Q: The target is the biopolymer transport protein ExbD/TolR from Pseudomonadota: MVTLVVDFDNSLTWNGQPINGEADLQAHLREIASGPEASRPEFHLQPNRLADYKTVIHVMADAQRLGVTKLVIVGQEQFADGK

The starting nanobody, numbered sequentially along its chain, is: QVQLQESGGGLVQAGGSLRLSCAASGRVSNILLRGWYRQAPGKERELVATINSSGKIYYADSVRGRFTIARDNAKNTVYLQMNSLNPEDTAVYYCNALAKRPGSRLFEFYWGQGTQVTVSS

A model of the two together, with the target as the first chain:
Amino acid sequence: MVTLVVDFDNSLTWNGQPINGEADLQAHLREIASGPEASRPEFHLQPNRLADYKTVIHVMADAQRLGVTKLVIVGQEQFADGK
Amino acid sequence: QVQLQESGGGLVQAGGSLRLSCAASGRVSNILLRGWYRQAPGKERELVATINSSGKIYYADSVRGRFTIARDNAKNTVYLQMNSLNPEDTAVYYCNALAKRPGSRLFEFYWGQGTQVTVSS
């Protein structure tokens, strides 16, 4: 399991470690999307309720584009499901 | 399982308009987010617009004010109205859906096959 936190200031934390820019995020995403499907970790997207919707949508779009297939959205499902 | 079918692409002169359609079939009640991506030759696929189940919308900065995303729940169809088109909008446009797997916390991504939009100067 890998957790990406999108914090209130839109900073990104990957398993408790800061992400430094979009290239760094994409490298992490490519890594977890590689190898046999059964061995790939779940990607848990955890947006803060004050995070910008634009930031969360861009992260989700990057994950999808780069081949992440095991997505969980934690806490703020309104970014994907307005219920 | 969700299936997506795009339509409405074609050739248009700069300044013109097109409306793309994306019909969804299969387990459509599990779809939580619908959207449009595009991929120009030699470029990576990029996000254009999304609409979630409550109607919350996102637009990329490059299309804001020119493109409008809308949905028709009775037809399970999402539209992308594209106005004031310019040659930089030339791309294959893909519709996309994010759906929750029943009985699971997992979300699954689905793509259409794409529709070509070509904007001539």
């Amino acid at each position: 399991m890998v957790t990406l936190v999108v914090d209130f200031d839109n900073s990104l934390t990957w398993n408790g470690q800061p992400i430094n820019g979009e290239a760094d995020l994409q490298a992490h995403l490519r890594e977890i999307a590689s190898g046999p499907e059964a061995s790939r970790p779940e990607f848990h997207l955890q947006p803060n309720r004050l995070a910008d919707y634009k930031t969360v949508i861009h992260v989700m779009a990057d994950a999808q584009r780069l081949g992440v297939t095991k997505l969980v959205i934690v806490g703020q499902e309104q970014f994907a499901d307005g219920k | 399982q969700v299936q997506l079918q795009e339509s409405g692409g074609g050739l248009v002169q700069a300044g013109g308009s097109l409306r793309l359609s994306c019909a969804a079939s299969g387990r459509v009640s599990n779809i939580l987010l619908r959207g449009w991506y595009r991929q120009a030759p030699g470029k990576e696929r990029e996000l254009v617009a999304t609409i979630n189940s409550s109607g919350k919308i996102y637009y990329a900065d490059s299309v804001r004010g020119r493109f409008t995303i809308a949905r028709d729940n009775a037809k399970n169809t999402v539209y992308l109205q594209m106005n004031s088109l310019n040659p930089e909008d030339t791309a294959v446009y893909y519709c996309n859906a994010l759906a929750k797997r029943p009985g699971s916390r997992l979300f699954e991504f689905y793509w259409g096959q794409g529709t070509q939009v070509t904007v001539s100067s």

All structures and binding outcomes here are computed predictions, not measurements.

If the binder carries S53N/Y58Q, does it bind more strongly?

A: No, predicted binding stays about the same. In CDR2, glutamine 58 keeps the tyrosine's packing on target Y53, K54 and I57 but loses its hydrogen bond to target H58, suggesting that bond is dispensable. Binder position 53 only grazes the target either way. The starting design remains the incumbent.

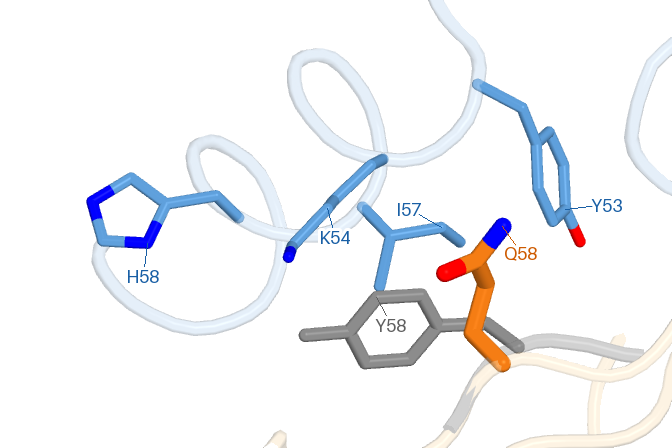
Y58Q beside target Y53, K54, I57 and H58, with the old side chain gray, the new one orange and target residues blue. In every panel, a dashed line is a polar contact in that particular model; a bond that most other predictions lack is treated as absent in the text.

Q: How does L32H/K56Y/R105L compare with the incumbent?

A: It probably matches it and is not kept. CDR1 histidine 32 adds a hydrogen bond to target D81, while the new residues at 56 and 105 still rest on target Y53 and V72, respectively. Binder Y58 and L106 lose some packing, perhaps offsetting the addition.

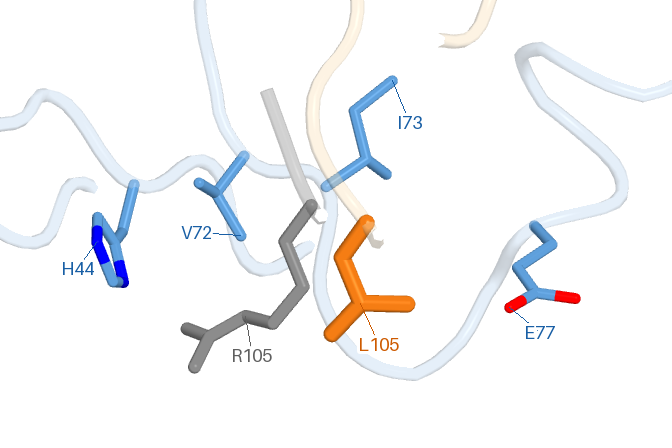
R105L with target H44, V72, I73 and E77.

Q: What's the likely effect of L33R/F109N?

A: Likely a large loss in binding, with no reliable pose. Binder L33 in CDR1 lies against target I57, and F109 in CDR3 against target M60, Q64 and L71. Charged and polar replacements plausibly suit this mostly oily surface poorly.

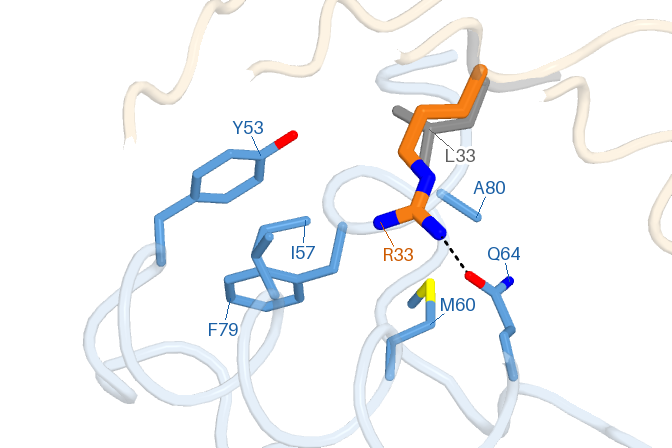
L33R with target Y53, I57, M60 and Q64.

Q: Would L32F/S53N/Y58M strengthen binding?

A: No, the prediction is about level, so the incumbent stays. Binder positions 32 and 53 merely skim the target's tail. Methionine 58 covers target Y53, K54 and I57 as tyrosine does, so this packing apparently needs no ring.

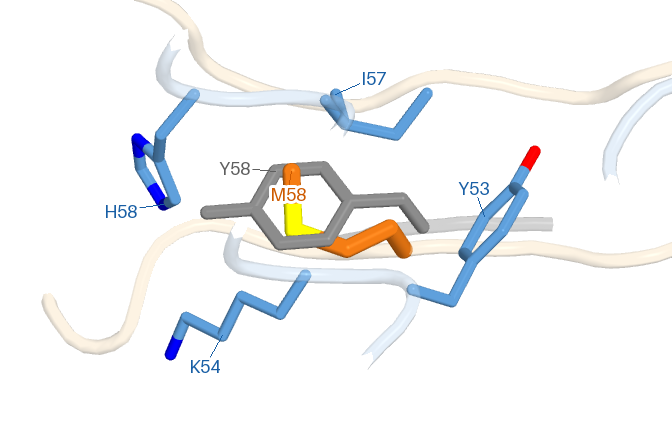
Y58M with target Y53, K54, I57 and H58.

Q: How does L33Y/F107G measure up?

A: It probably underperforms the incumbent. Tyrosine 33 reaches beyond target I57 to M60 and F79. In CDR3, glycine 107 keeps the backbone hydrogen bond to target L71 but has no side chain to cover L71 and I73. Losing that hydrophobic cover may outweigh the tyrosine's reach.

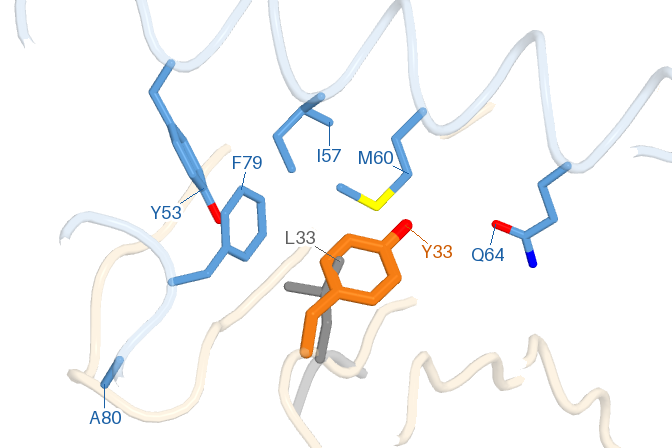
L33Y with target I57, M60 and F79.

Q: What should we expect from S54G/Y58H?

A: Likely a gain in binding, and this becomes the incumbent. Histidine 58 retains the packing on target Y53, K54 and I57 without tyrosine's hydrogen bond, and glycine 54 brushes target D81 and G82. Glycine may let CDR2 bend more comfortably, but the contacts don't explain the gain.

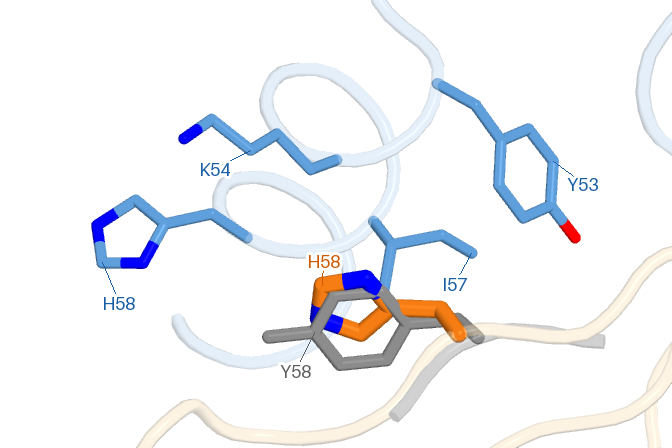
Y58H with target Y53, K54, I57 and H58.

Q: With L98A/L106P, does binding get stronger?

A: No, it is predicted to weaken sharply, and no dependable pose emerges. In the incumbent's CDR3, L98 contacts target L71, and L106 contacts target E42 and K70. Alanine removes hydrophobic bulk, while proline could distort the backbone beside binder F107, which pairs with the target's strand.

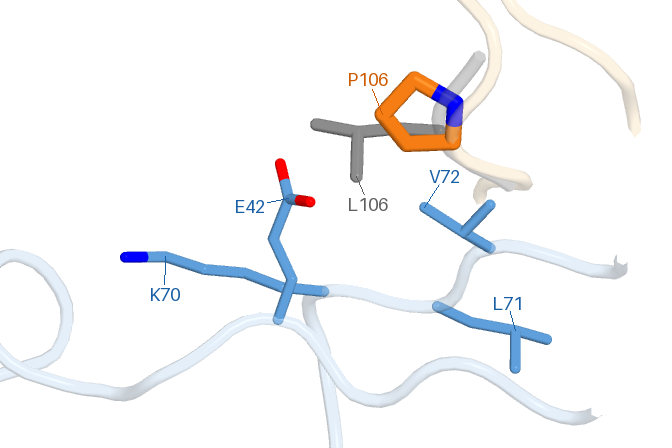
L106P overlaid on the incumbent's pose, with target E42, K70, L71 and V72.

Q: How does N52Y/L98A/F109S fare against the incumbent?

A: It probably underperforms, and the pose shifts. CDR2 position 52 trades a hydrogen bond to the target Q78 backbone for packing on target I57, which binder L33 no longer touches. The smaller residues at 98 and 109 both leave target L71, although serine hydrogen-bonds to target Q64. Uncovering L71 is a plausible cost.

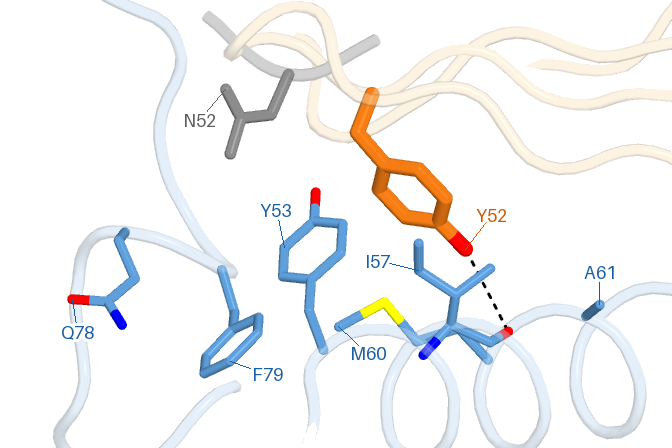
N52Y with target Y53, I57, Q78 and F79.

Q: What is L33K/N52G likely to do?

A: Likely weaken binding. Lysine 33 keeps contact with target I57 and adds hydrogen bonds to target Y53 and the F79 and A80 backbone. Glycine 52 gives up the bond to target Q78, while its neighbors bond to the tail. Binder L98 also leaves target L71. The new polar bonds may not repay that loss and the burial of a charge.

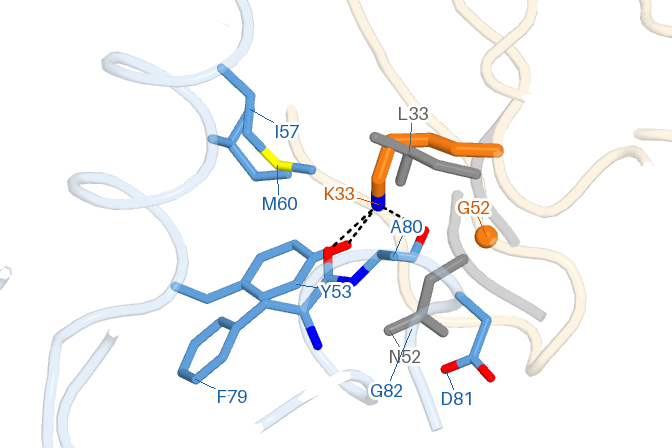
L33K/N52G with target Y53, I57, F79, A80, D81 and G82.

Q: If the binder carries N52S/F109W, is binding stronger?

A: Yes, it is predicted to be, and both changes join the incumbent. Serine 52 bonds to the backbone of target F79 instead of Q78 and nestles against that residue, which binder L32 and G54 now engage too. Tryptophan 109 keeps target Q64 and exchanges L71 for M60. A snugger tail, a broader ring on the helix, or both could be responsible.

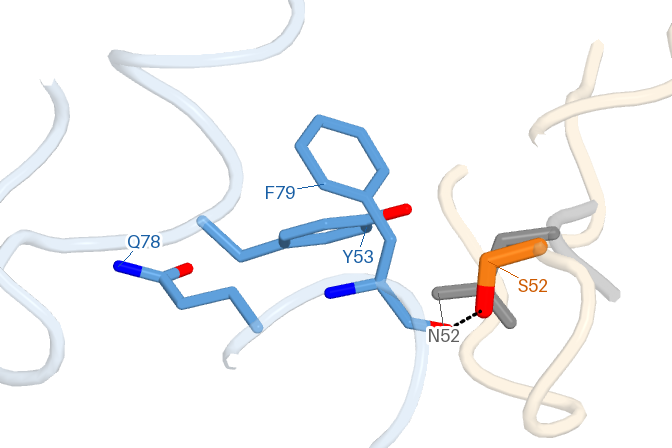
N52S with target Y53, Q78 and F79.

Q: How does L98D/R105L compare?

A: It probably falls far below the incumbent, and no pose can be trusted. Aspartate 98 would put a charge against hydrophobic target L71, and leucine 105 cannot keep arginine's salt bridge to target E42. R105L was tolerated in an earlier combination, so suspicion leans toward the aspartate.

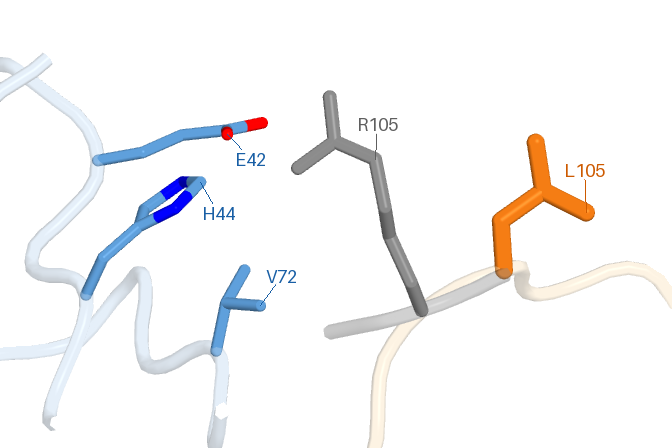
R105L overlaid on the incumbent's pose, with target E42, H44 and V72.

Q: What's the likely effect of K100Y/F107V?

A: Likely a loss in binding. CDR3 tyrosine 100 turns a glancing contact with target Q76 into packing and a hydrogen bond. Valine 107 holds on to target L71 but cannot reach I73 or Q76. As with glycine there, the backbone bond survives, suggesting that the ring's reach matters.

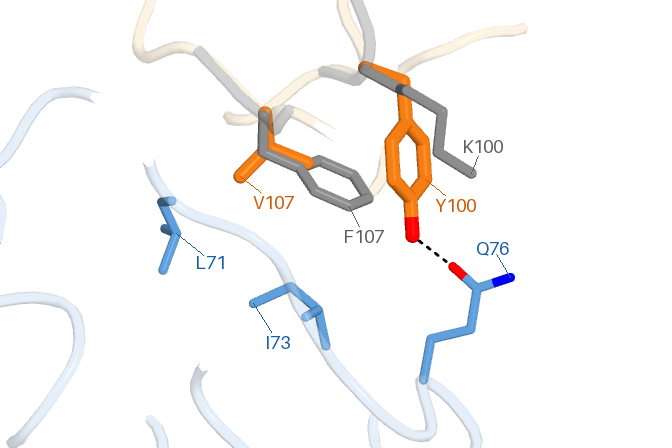
F107V/K100Y with target L71, I73 and Q76.

Q: Would H58K/L106Y make binding stronger?

A: No, it is expected to weaken. Lysine 58 loses contact with target Y53 and brings a positive charge beside target K54, which could be unfavorable. Tyrosine 106 keeps leucine's contacts, adds target V72 and hydrogen-bonds to target E42, yet the pair still loses ground.

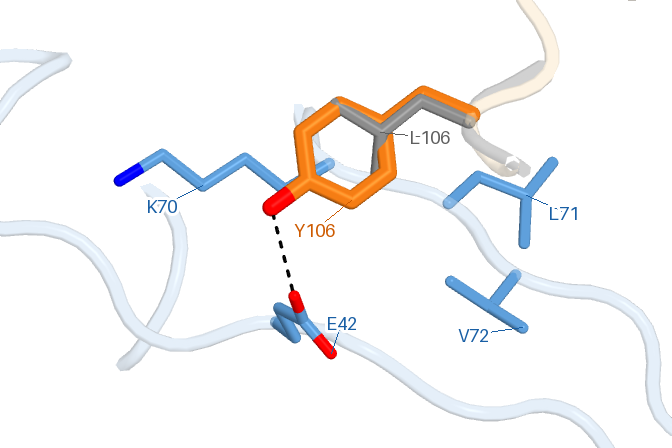
L106Y with target E42, K70, L71 and V72.

Q: How does L32F/L106Y stand against the incumbent?

A: It probably underperforms by a wide margin. Tyrosine 106 makes the same additions, and phenylalanine 32 spreads from target F79 to M60, I73 and Q76, while binder L33 loses F79. Crowding is possible, but the contacts don't explain so large a drop. Both variants with L106Y do worse, though neither isolates it.

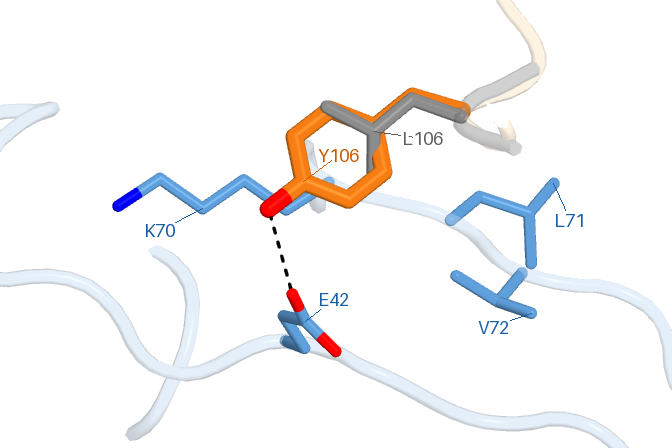
L106Y with target E42, K70, L71 and V72.

Q: What should S52Y/I57V/L106G do?

A: Likely cause a large loss in binding, leaving the pose uncertain. Tyrosine may be too bulky where serine 52 tucks against target F79, and glycine 106 would remove the packing on target E42 and K70. Binder I57 scarcely meets target Y53, making valine a less obvious cause.

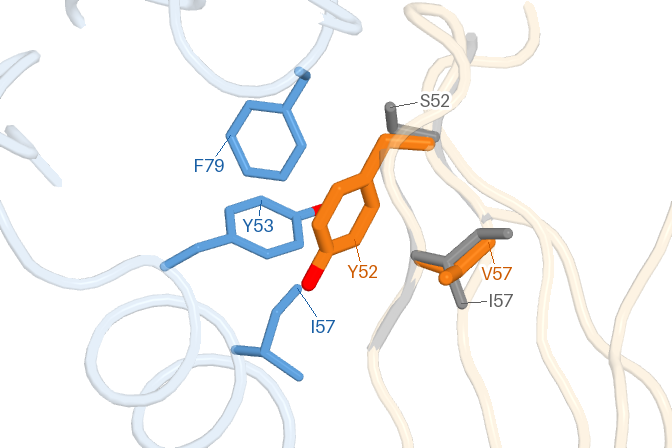
S52Y/I57V overlaid on the incumbent's pose, with target Y53, I57 and F79.

Q: With K56R/I57L/R101E, would binding get stronger?

A: Yes, by prediction, and this becomes the incumbent. CDR2 arginine 56 keeps lysine's packing on target Y53 and adds a hydrogen bond to target Q78, a dual role that suits its flat, polar tip. Leucine 57 stays marginal, and CDR3 position 101 has no lasting contact before or after. Binder L106 moves from target E42 to L71, while binder E108 and W109 pick up target K70 and T69, respectively. No single change can be credited.

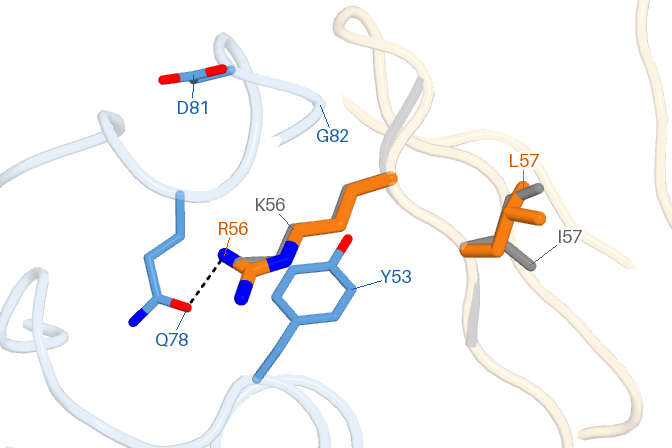
K56R/I57L with target Y53, Q78, D81 and G82.

Q: How does R56W/E108Q compare with the incumbent?

A: It probably does far worse. Tryptophan 56 stays on target Y53, reaches K83 and bonds to the Q78 and D81 backbone. But CDR3 glutamine 108 lets go of target K70, whose positive charge may favor glutamate. Binder L106, F107 and W109 also shed contacts, suggesting a loosened CDR3.

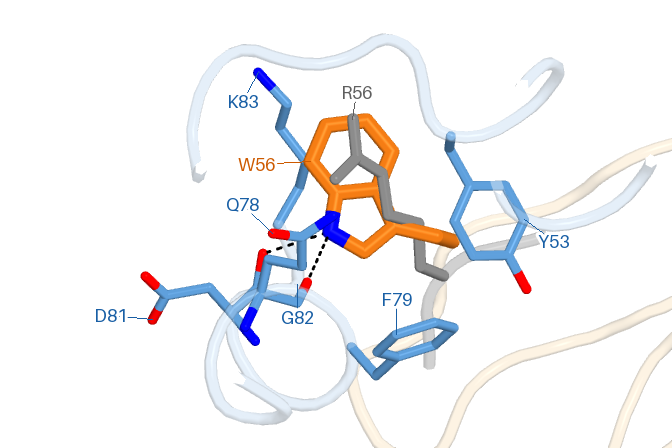
R56W with target Y53, Q78, D81 and K83.

Q: Which design comes out best overall?

A: The one carrying N52S/S54G/K56R/I57L/Y58H/R101E/F109W, predicted to bind far better than the start, with a confidently modelled interface: QVQLQESGGGLVQAGGSLRLSCAASGRVSNILLRGWYRQAPGKERELVATISSGGRLHYADSVRGRFTIARDNAKNTVYLQMNSLNPEDTAVYYCNALAKEPGSRLFEWYWGQGTQVTVSS

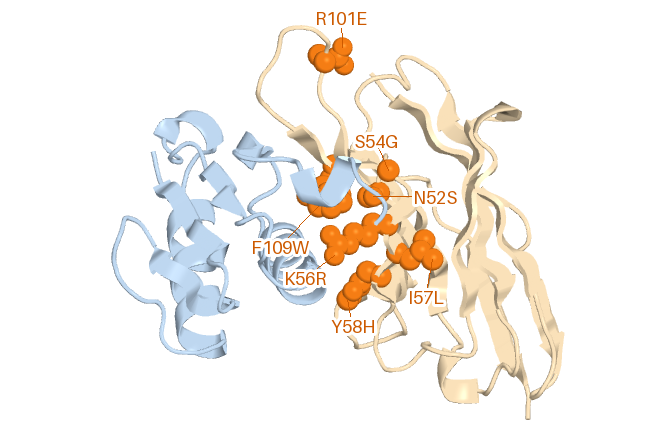
The final complex, with the target pale blue, the binder pale orange and side chains that differ from the start as orange spheres.

Q: What does this target want from a binder?

A: The predictions favor hydrophobic cover on its strand and helix. In CDR3, that means binder L98 and L106 around target L71, F107 pairing with that backbone and reaching target I73, and a large aromatic at 109 over target M60 and Q64. Binder L33 covers target I57, and framework L47 and W111 rest on target A61 and Q64.

In CDR2, they favor small residues at 52 and 54 bonding to the target F79 backbone, arginine at 56 between target Y53 and Q78, and histidine at 58, though other uncharged residues seem tolerated there. Complementary charges accompany this packing: binder E44, R105 and E108 meet target R65, E42 and K70, respectively.

They argue against charge at binder 33 or 98, lysine at 58, bulk at 52, shrinking 98, 107 or 109, and proline, glycine or tyrosine at 106. These are inferences from combined changes, and several variants that add contacts are still predicted to bind worse.